User: How does this antibody Fv sit on its target, a DprA winged helix domain-containing protein from unclassified Boseongicola?

Target: MDALDALEIATAYLRAAAPEFTVKDFSMNTGLNLDLATVTLDALASIGALEAGVGKGWDRSYVIKNRPSQRHGSF

Starting design: VH: QVQLVQSGAEVKKPGASVKVSCKASGYNFTEFMMHWVRQAPGQRPEWMGWIFPENGNTKYSQKFQDRVNLTRDTSASTVFMELINLRFEDTAIYYCIREDWSRPWGQGTLVTVSS VL: EIVLTQSPLSLPVTLGQPASISCRSSQDLVFVFGISFLNWFQQRPGQSPRRLIYKNNNRVSGVPDRFSGSGSGTDFTLRISRVEAEDIGVYYCMQTLSNPYTFGQGTRLEIK

Predicted starting complex, target first:
């Protein structure tokens, strides 16, 4: 199911993503639709991995606070 | 005004391929992904996949993954849907749709597969 | 894949009266925050479909407030509080949680 994969996909994206990115950047590179992408990123913001910035829809931005580690497979 | 203008109807034999174009105007073409949906007579709509025009990335329904190819030409603001190894059940109207699913959709392209 | 089953498939209504359309999903459509990834579309005669509702209960900008979505998990309802002549057409539910995205059969809303 894409939903379970969404968090795993987001974790992989964040390992090498720019420090600040938009929902469009994320969606374009992960294949998650706008709604699922936004909810996934907000979930990561809710646990402190990201900080939600400004903007709406595709332009909504996020700043990485805790980049996932390749060595341990976690934030 | 947003427009999605598709290429004309096609008649194909089983085993052939078809390539349908969808030319976008009235908005920033690279800003939205483009979906493809088909509807066969008497059937529910069926999502085939999407393409993001800015980088060409695609996602396909597993049903179509081995037979569909979505491409784009950003200089022409055009998306293409190619479906190969056509079967009788591929007879349908094929639509391109902007990601927000807003009107208007493409006007539809009837593809008829008959021997 | 996720199967969506709409009922009724044909819904005759009297203008000014409420209407309700049901959509049942073969799998739970909920993700984090309790959000269900269920959409409602309207296709008026002679027009392209348009999305009315996203994430179960969020109205798309410009959609009249007589349209509302409710439900959760596997059972969803589109309600029109007072049917107007312009509401005639076919209504589809669609899920966008899982590949492939899938549609219901459609419900034809018509004046009796």
């Amino acid at each position: 199911m894409d939903a379970l994969d969404a968090l795993e996909i987001a974790t992989a994206y964040l390992r090498a993503a720019a420090p600040e990115f938009t929902v469009k950047d994320f969606s374009m590179n992960t294949g998650l639709n706008l709604d699922l992408a936004t909810v996934t990123l907000d979930a990561l913001a809710s646990i402190g991995a990201l900080e939600a910035g400004v903007g709406k829809g595709w332009d909504r931005s996020y700043v990485i606070k805790n980049r996932p580690s390749q060595r341990h497979g976690s934030f | 005004q947003v427009q999605l203008v598709q290429s004309g109807a096609e008649v194909k034999k089983p085993g052939a391929s078809v390539k349908v174009s969808c030319k976008a105007s009235g908005y920033n073409f690279t800003e939205f992904m483009m979906h493809w949906v088909r509807q066969a007579p008497g059937q529910r709509p069926e999502w085939m996949g999407w393409i993001f025009p800015e980088n060409g990335n695609t996602k396909y329904s597993q049903k179509f993954q081995d037979r569909v190819n979505l491409t784009r030409d950003t200089s022409a603001s055009t998306v293409f849907m190619e479906l190969i190894n056509l079967r009788f059940e591929d007879t349908a109207i094929y639509y391109c749709i902007r990601e927000d699913w807003s009107r208007p959709w493409g006007q539809g392209t009837l593809v008829t597969v008959s021997s | 894949e996720i199967v969506l089953t709409q009922s009724p498939l044909s819904l005759p209504v009297t203008l000014g009266q409420p209407a309700s359309i049901s959509c049942r999903s073969s799998q739970d459509l909920v993700f984090v925050f309790g959000i269900s990834f269920l959409n409602w579309f309207q296709q008026r005669p002679g027009q392209s479909p348009r999305r009315l509702i996203y994430k179960n209960n969020n109205r798309v900008s410009g959609v009249p407030d007589r349209f509302s979505g409710s439900g959760s998990g596997t059972d969803f309802t589109l309600r029109i509080s007072r049917v107007e002549a312009e509401d005639i057409g076919v209504y589809y539910c669609m899920q966008t949680l899982s590949n492939p995205y899938t549609f219901g059969q459609g419900t034809r809303l018509e004046i009796k």

Reply: All structures and binding changes here are computed, not measured. With each chain numbered sequentially, light-chain CDR-L1 covers the target helix bearing Leu36, Val39 and Ala43, while CDR-L3 meets target Asp2, Ala3 and Asn33. The heavy chain faces target Lys24, Met28 and Trp58. This design is the first baseline.

User: I only have budget for better binders. Does light-chain p.Phe31Ile with p.Leu97Met qualify? Phe31 contacts target Ala3, Leu36, Val39 and Thr40; Leu97 contacts Ala3.

Reply: It doesn't; predicted binding falls sharply. Ile31 keeps only Ala3, and Met97 merely grazes the target. Losing the ring's reach may matter, though either swap could be responsible.

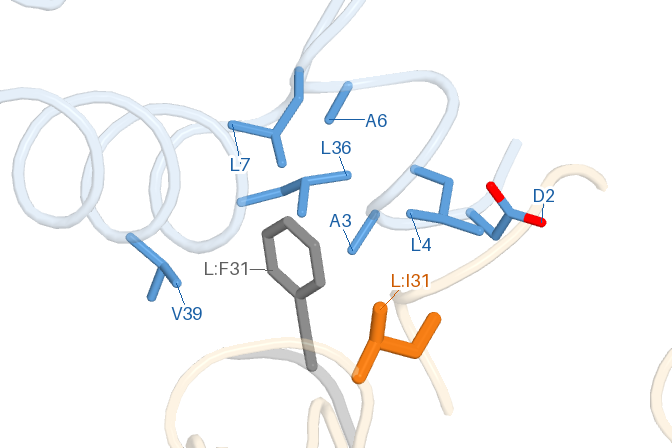
Light-chain p.Phe31Ile near target Ala3, Leu36 and Val39, with the old side chain gray, the new orange and target residues blue. Only one of the repeated predictions is pictured each time, with dashes for its possible hydrogen bonds; a bond that most other predictions lack is treated as absent in the text.

User: Should heavy-chain p.Glu31Leu with light-chain p.Leu97Gln be avoided? Glu31 brushes target Lys24 and Trp58; Leu97 rests on Ala3.

Reply: Yes, predicted binding drops steeply. No reliable pose emerges, so contacts cannot explain the loss.

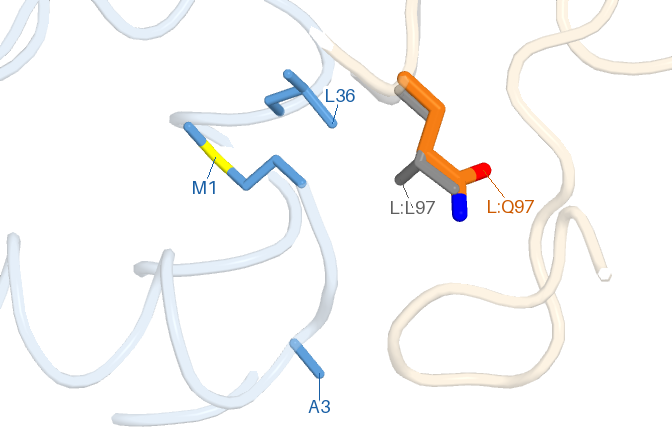
Light-chain p.Leu97Gln near target Met1, Ala3 and Leu36.

User: Describe how heavy-chain p.Met33Lys with light-chain p.Phe31Asp compares with the baseline. Met33 skims target Ser27, Leu32, Asn33 and Trp58; Phe31 covers the Leu36 patch.

Reply: It is predicted to bind far more weakly. The pose is uncertain, but burying charge against that nonpolar patch could be costly.

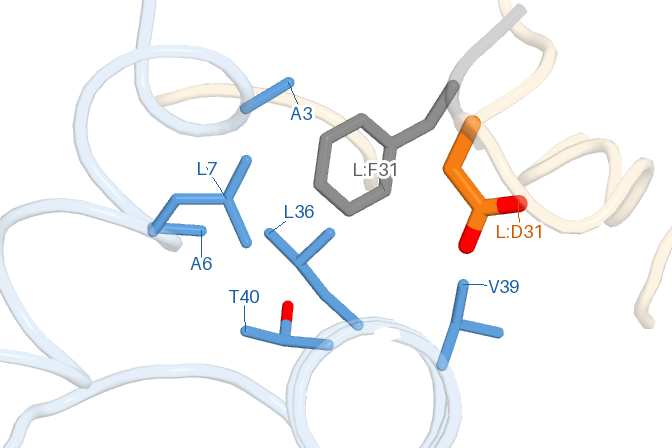
Light-chain p.Phe31Asp laid onto the earlier pose, near target Ala3, Leu36 and Val39.

User: What's the likely effect of light-chain p.Ser98Gln? Ser98 just reaches target Met1 and Asp2.

Reply: No real change is predicted. Gln98 finds no lasting contact, and the serine apparently offers little to lose here.

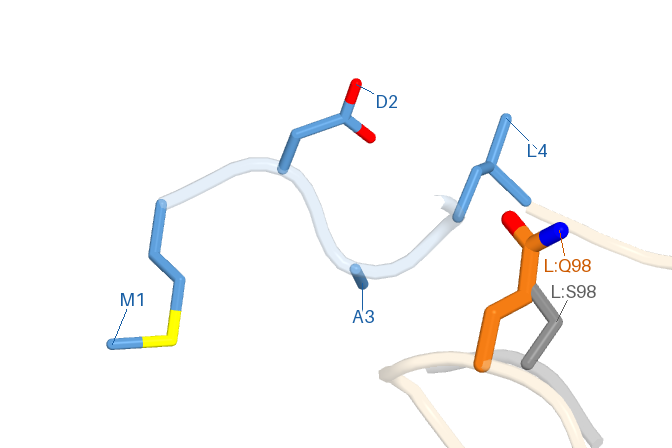
Light-chain p.Ser98Gln near target Met1 and Asp2.

User: Assess heavy-chain p.Asn55Phe with light-chain p.Leu97Phe. Asn55 lies against target Met28, and Leu97 against Ala3.

Reply: Expect a large loss of affinity. Two added rings might crowd the interface, but there is no dependable pose to confirm that.

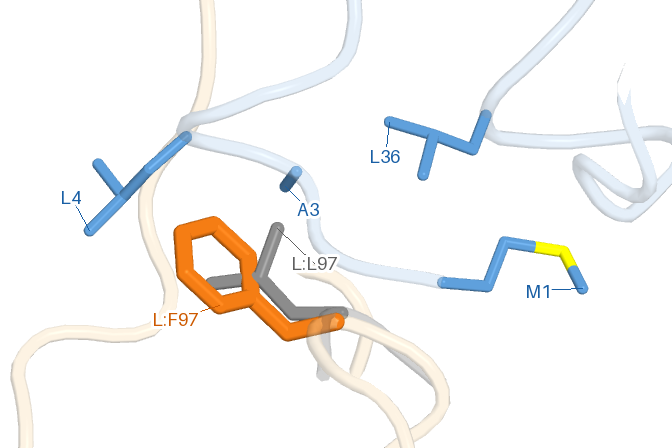
Light-chain p.Leu97Phe near target Met1, Ala3 and Leu36.

User: Is heavy-chain p.Glu99Tyr with light-chain p.Phe37Leu worth my budget? Glu99 touches target Trp58; Phe37 touches Asp35, Leu36 and Val39.

Reply: It isn't; computed binding goes far down. The complex has no clear arrangement, leaving the cause unresolved.

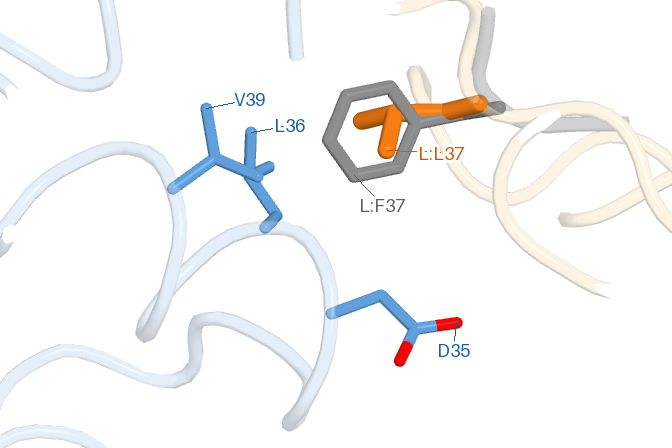
Light-chain p.Phe37Leu near target Asp35, Leu36 and Val39.

User: Should I avoid light-chain p.Asn39Trp with p.Tyr54Trp? Both original residues graze target Asp35.

Reply: Yes, predicted binding plummets. Without a trustworthy pose, crowding around Asp35 by two tryptophans is only a guess.

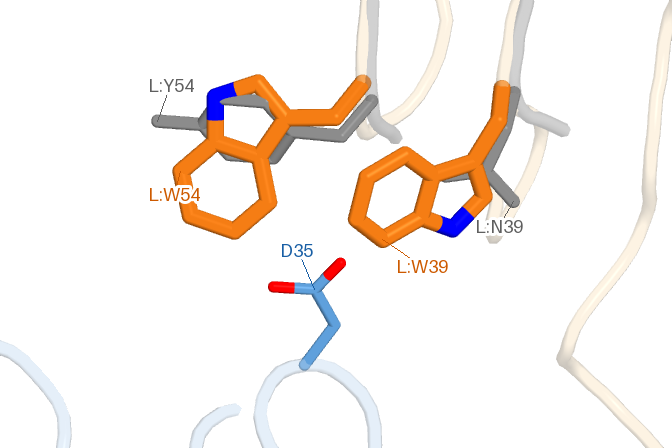
Light-chain p.Asn39Trp and p.Tyr54Trp laid onto the earlier pose, near target Asp35.

User: How does light-chain p.Val32Phe with p.Thr96Asn compare? Val32 contacts target Ala43; Thr96's backbone hydrogen-bonds to Asn33.

Reply: It is predicted to bind more tightly and becomes the baseline, with both swaps. Phe32 spans target Ala3, Leu7, Val39, Thr40 and Ala43, plausibly filling a nonpolar hollow that valine cannot. Asn96 keeps the backbone bond and adds a hydrogen bond to Asp35. Either swap could contribute.

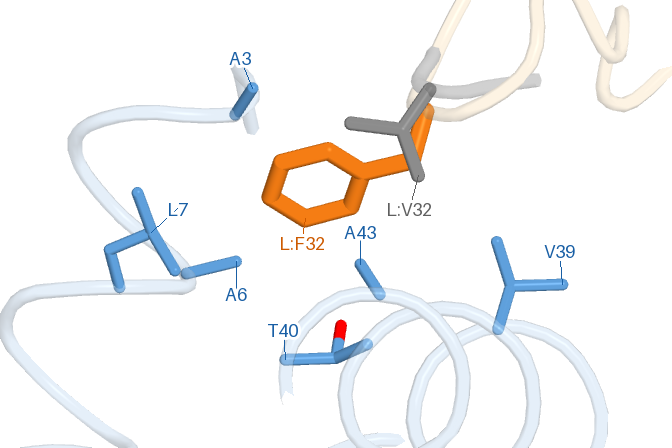
Light-chain p.Val32Phe near target Ala3, Leu7, Val39, Thr40 and Ala43.

User: What would light-chain p.Ser98Ile do? Ser98 now hydrogen-bonds to target Met1's backbone.

Reply: Likely a loss in predicted binding. Ile98 only brushes Met1, and light-chain Tyr101 loses its packing against target Asn33. Removing the hydroxyl probably costs more now that it has a partner.

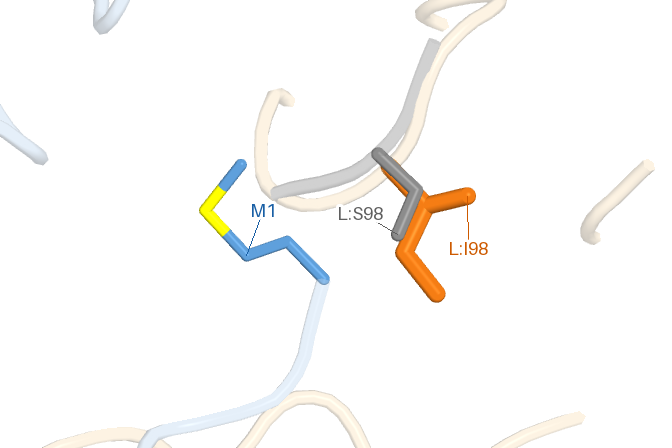
Light-chain p.Ser98Ile near target Met1.

User: Does heavy-chain p.Phe52Ser gain or lose affinity? Phe52 contacts target Lys24, Ser27, Met28 and Trp58.

Reply: It is expected to gain, and joins the baseline. Ser52 hardly touches Met28, but heavy-chain Glu31 replaces Glu54 as the salt-bridge partner of target Lys24, and heavy-chain Phe32 picks up Lys24 and Leu34. Despite its contacts, the ring may have kept CDR-H1 from settling in.

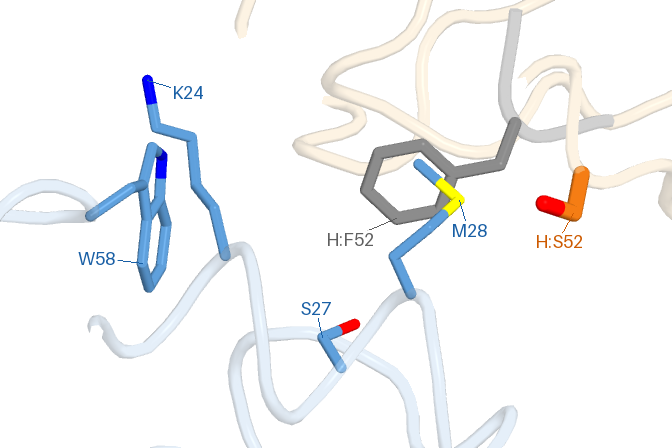
Heavy-chain p.Phe52Ser near target Lys24, Ser27, Met28 and Trp58.

User: Does heavy-chain p.Arg103Ala with light-chain p.Ile35Thr qualify for my budget? Arg103 has no persistent contact; Ile35 leans on target Val39.

Reply: It doesn't; predicted binding declines. Ala103 makes no steady contact either, and Thr35 only skims Val39. A smaller, polar side chain may suit valine less well, though an indirect role for Arg103 remains possible.

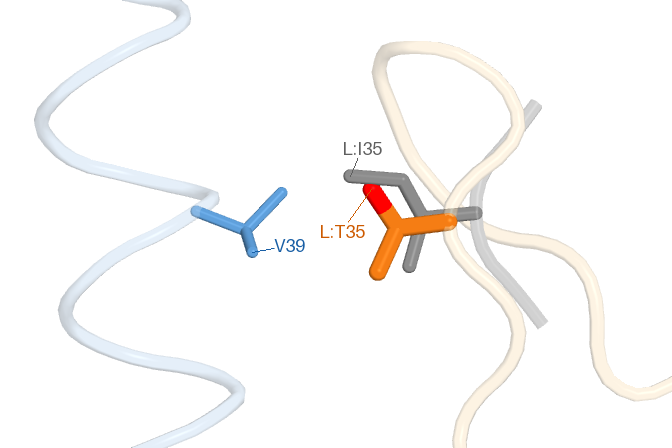
Light-chain p.Ile35Thr near target Val39.

User: Should light-chain p.Phe32Asn be avoided? Phe32 spans target Ala3, Leu7, Val39, Thr40 and Ala43.

Reply: Yes, modelled binding drops sharply. Asn32 retains only Ala43, and neighboring Phe31 loses target Asp2 and Ala6. This lone swap suggests the hollow needs a large hydrophobic side chain.

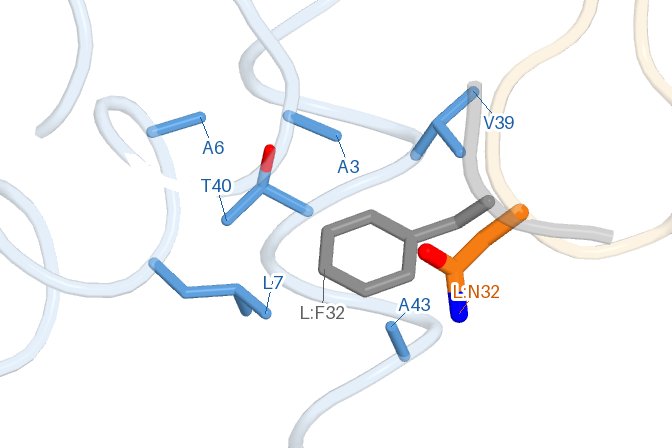
Light-chain p.Phe32Asn near target Ala3, Leu7, Val39, Thr40 and Ala43.

User: Compare light-chain p.Lys55Leu plus p.Leu97Glu with the baseline. Lys55 meets target Asp35; Leu97 now grazes Met1 and Leu36.

Reply: It is predicted to bind much more weakly. No convincing pose appears, but both swaps make the binder more negative, which may be unfavorable near target Asp35 and Asp2.

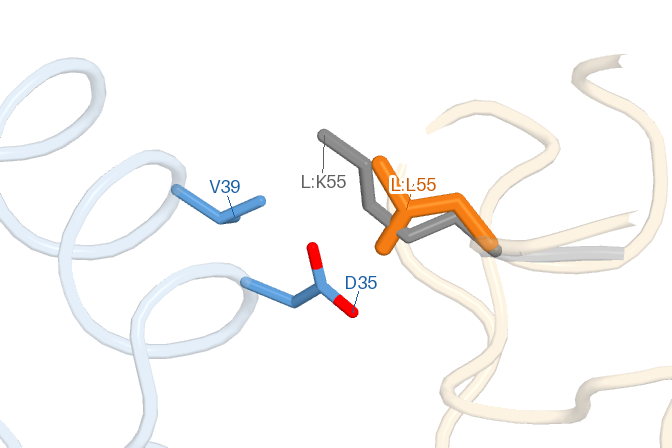
Light-chain p.Lys55Leu laid onto the earlier pose, near target Asp35 and Val39.

User: What's the likely effect of heavy-chain p.Asp100Ile with light-chain p.Leu97Met? Asp100 contacts target Trp58; Leu97 brushes Met1 and Leu36.

Reply: A large predicted loss. Ile100 slips off Trp58, while Met97 touches what leucine did. Heavy-chain Glu31 and Phe32 lose their hold on target Lys24, suggesting a heavy-chain shift, though neither swap is tested alone.

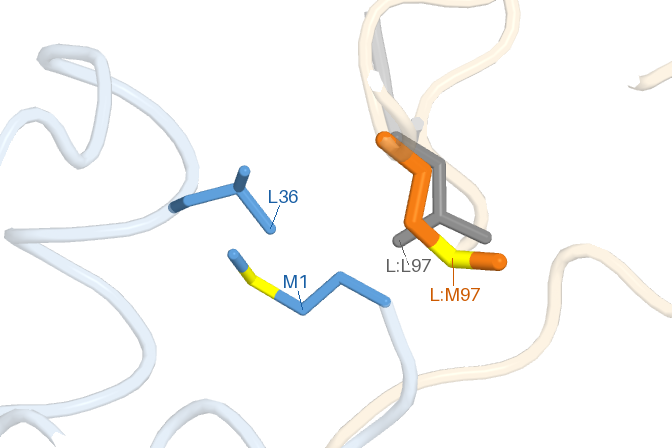
Light-chain p.Leu97Met near target Met1 and Leu36.

User: Assess heavy-chain p.Met33Arg. Met33 now rests against target Met28 and Gly31.

Reply: Predicted affinity holds about steady, so the baseline stays. Arg33 keeps those contacts and hydrogen-bonds to target Ser27 and the Leu32 backbone. The cost of burying its charge may cancel the benefit.

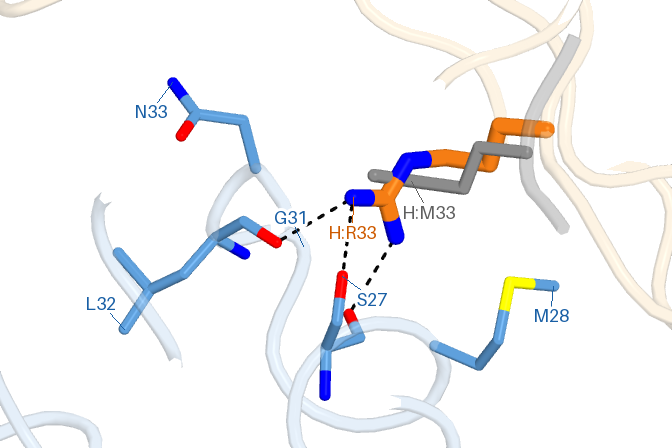
Heavy-chain p.Met33Arg near target Ser27, Met28, Gly31 and Leu32.

User: Would light-chain p.Phe33Ser earn a place in my budget? Phe33 covers target Val39, Asp42, Ala43 and Ser46.

Reply: It wouldn't; predicted binding falls a long way. Ser33 makes no stable contact, probably being too short to cover this helix face.

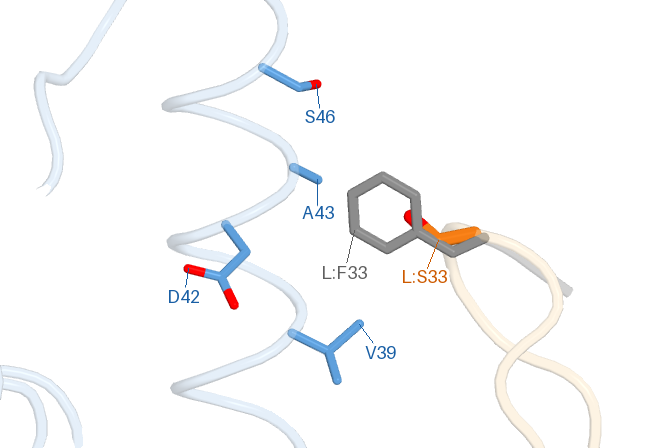
Light-chain p.Phe33Ser near target Val39, Asp42, Ala43 and Ser46.

User: Should heavy-chain p.Ser52Asn with light-chain p.Phe37Met be avoided? Ser52 grazes target Met28; Phe37 contacts Asp35, Leu36 and Val39.

Reply: No, predicted binding rises, and both swaps enter the baseline. Asn52 hydrogen-bonds to Met28's backbone, perhaps adding grip without phenylalanine's bulk. Met37 keeps Asp35 and Leu36 but gives up Val39. Their separate contributions are unknown.

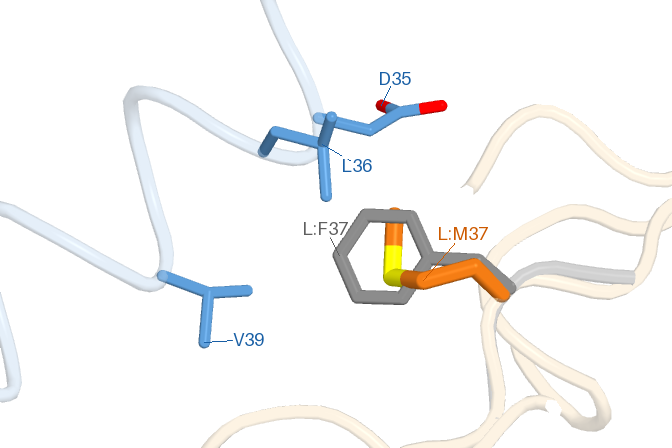
Light-chain p.Phe37Met near target Asp35, Leu36 and Val39.

User: Which design is best overall?

Reply: That last one, predicted to bind far better than the start, with a confidently modelled interface. It carries heavy-chain p.Phe52Asn and light-chain p.Val32Phe, p.Phe37Met and p.Thr96Asn.

Final design: VH: QVQLVQSGAEVKKPGASVKVSCKASGYNFTEFMMHWVRQAPGQRPEWMGWINPENGNTKYSQKFQDRVNLTRDTSASTVFMELINLRFEDTAIYYCIREDWSRPWGQGTLVTVSS VL: EIVLTQSPLSLPVTLGQPASISCRSSQDLVFFFGISMLNWFQQRPGQSPRRLIYKNNNRVSGVPDRFSGSGSGTDFTLRISRVEAEDIGVYYCMQNLSNPYTFGQGTRLEIK

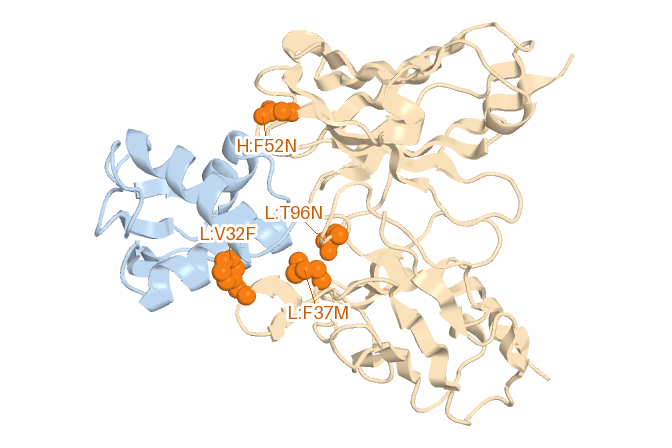
The final complex, target pale blue and binder pale orange, with side chains that differ from the start as orange spheres.

User: What does this target want from a binder?

Reply: The predictions favor large hydrophobic side chains over target Ala3, Leu7, Val39 and Ala43. Light-chain Phe32 and Phe33 have the clearest support, with Phe31 and Ile35 backed by paired swaps. Around them, they favor polar partners: light-chain Arg51 and Asn96 for target Asp35, Tyr101 for Asn33, and Ser98 for the Met1 backbone.

On the heavy chain, they favor a compact polar residue at 52, with Glu31 and Phe32 against target Lys24 and Asp100 beside Trp58.

They disfavor small polar replacements for light-chain Phe32 or Phe33, isoleucine at light-chain 98, and phenylalanine at heavy-chain 52. Every design replacing light-chain Leu97 also fares badly, though always alongside another swap. Extra hydrogen bonds alone, as with heavy-chain Arg33, need not improve predicted binding.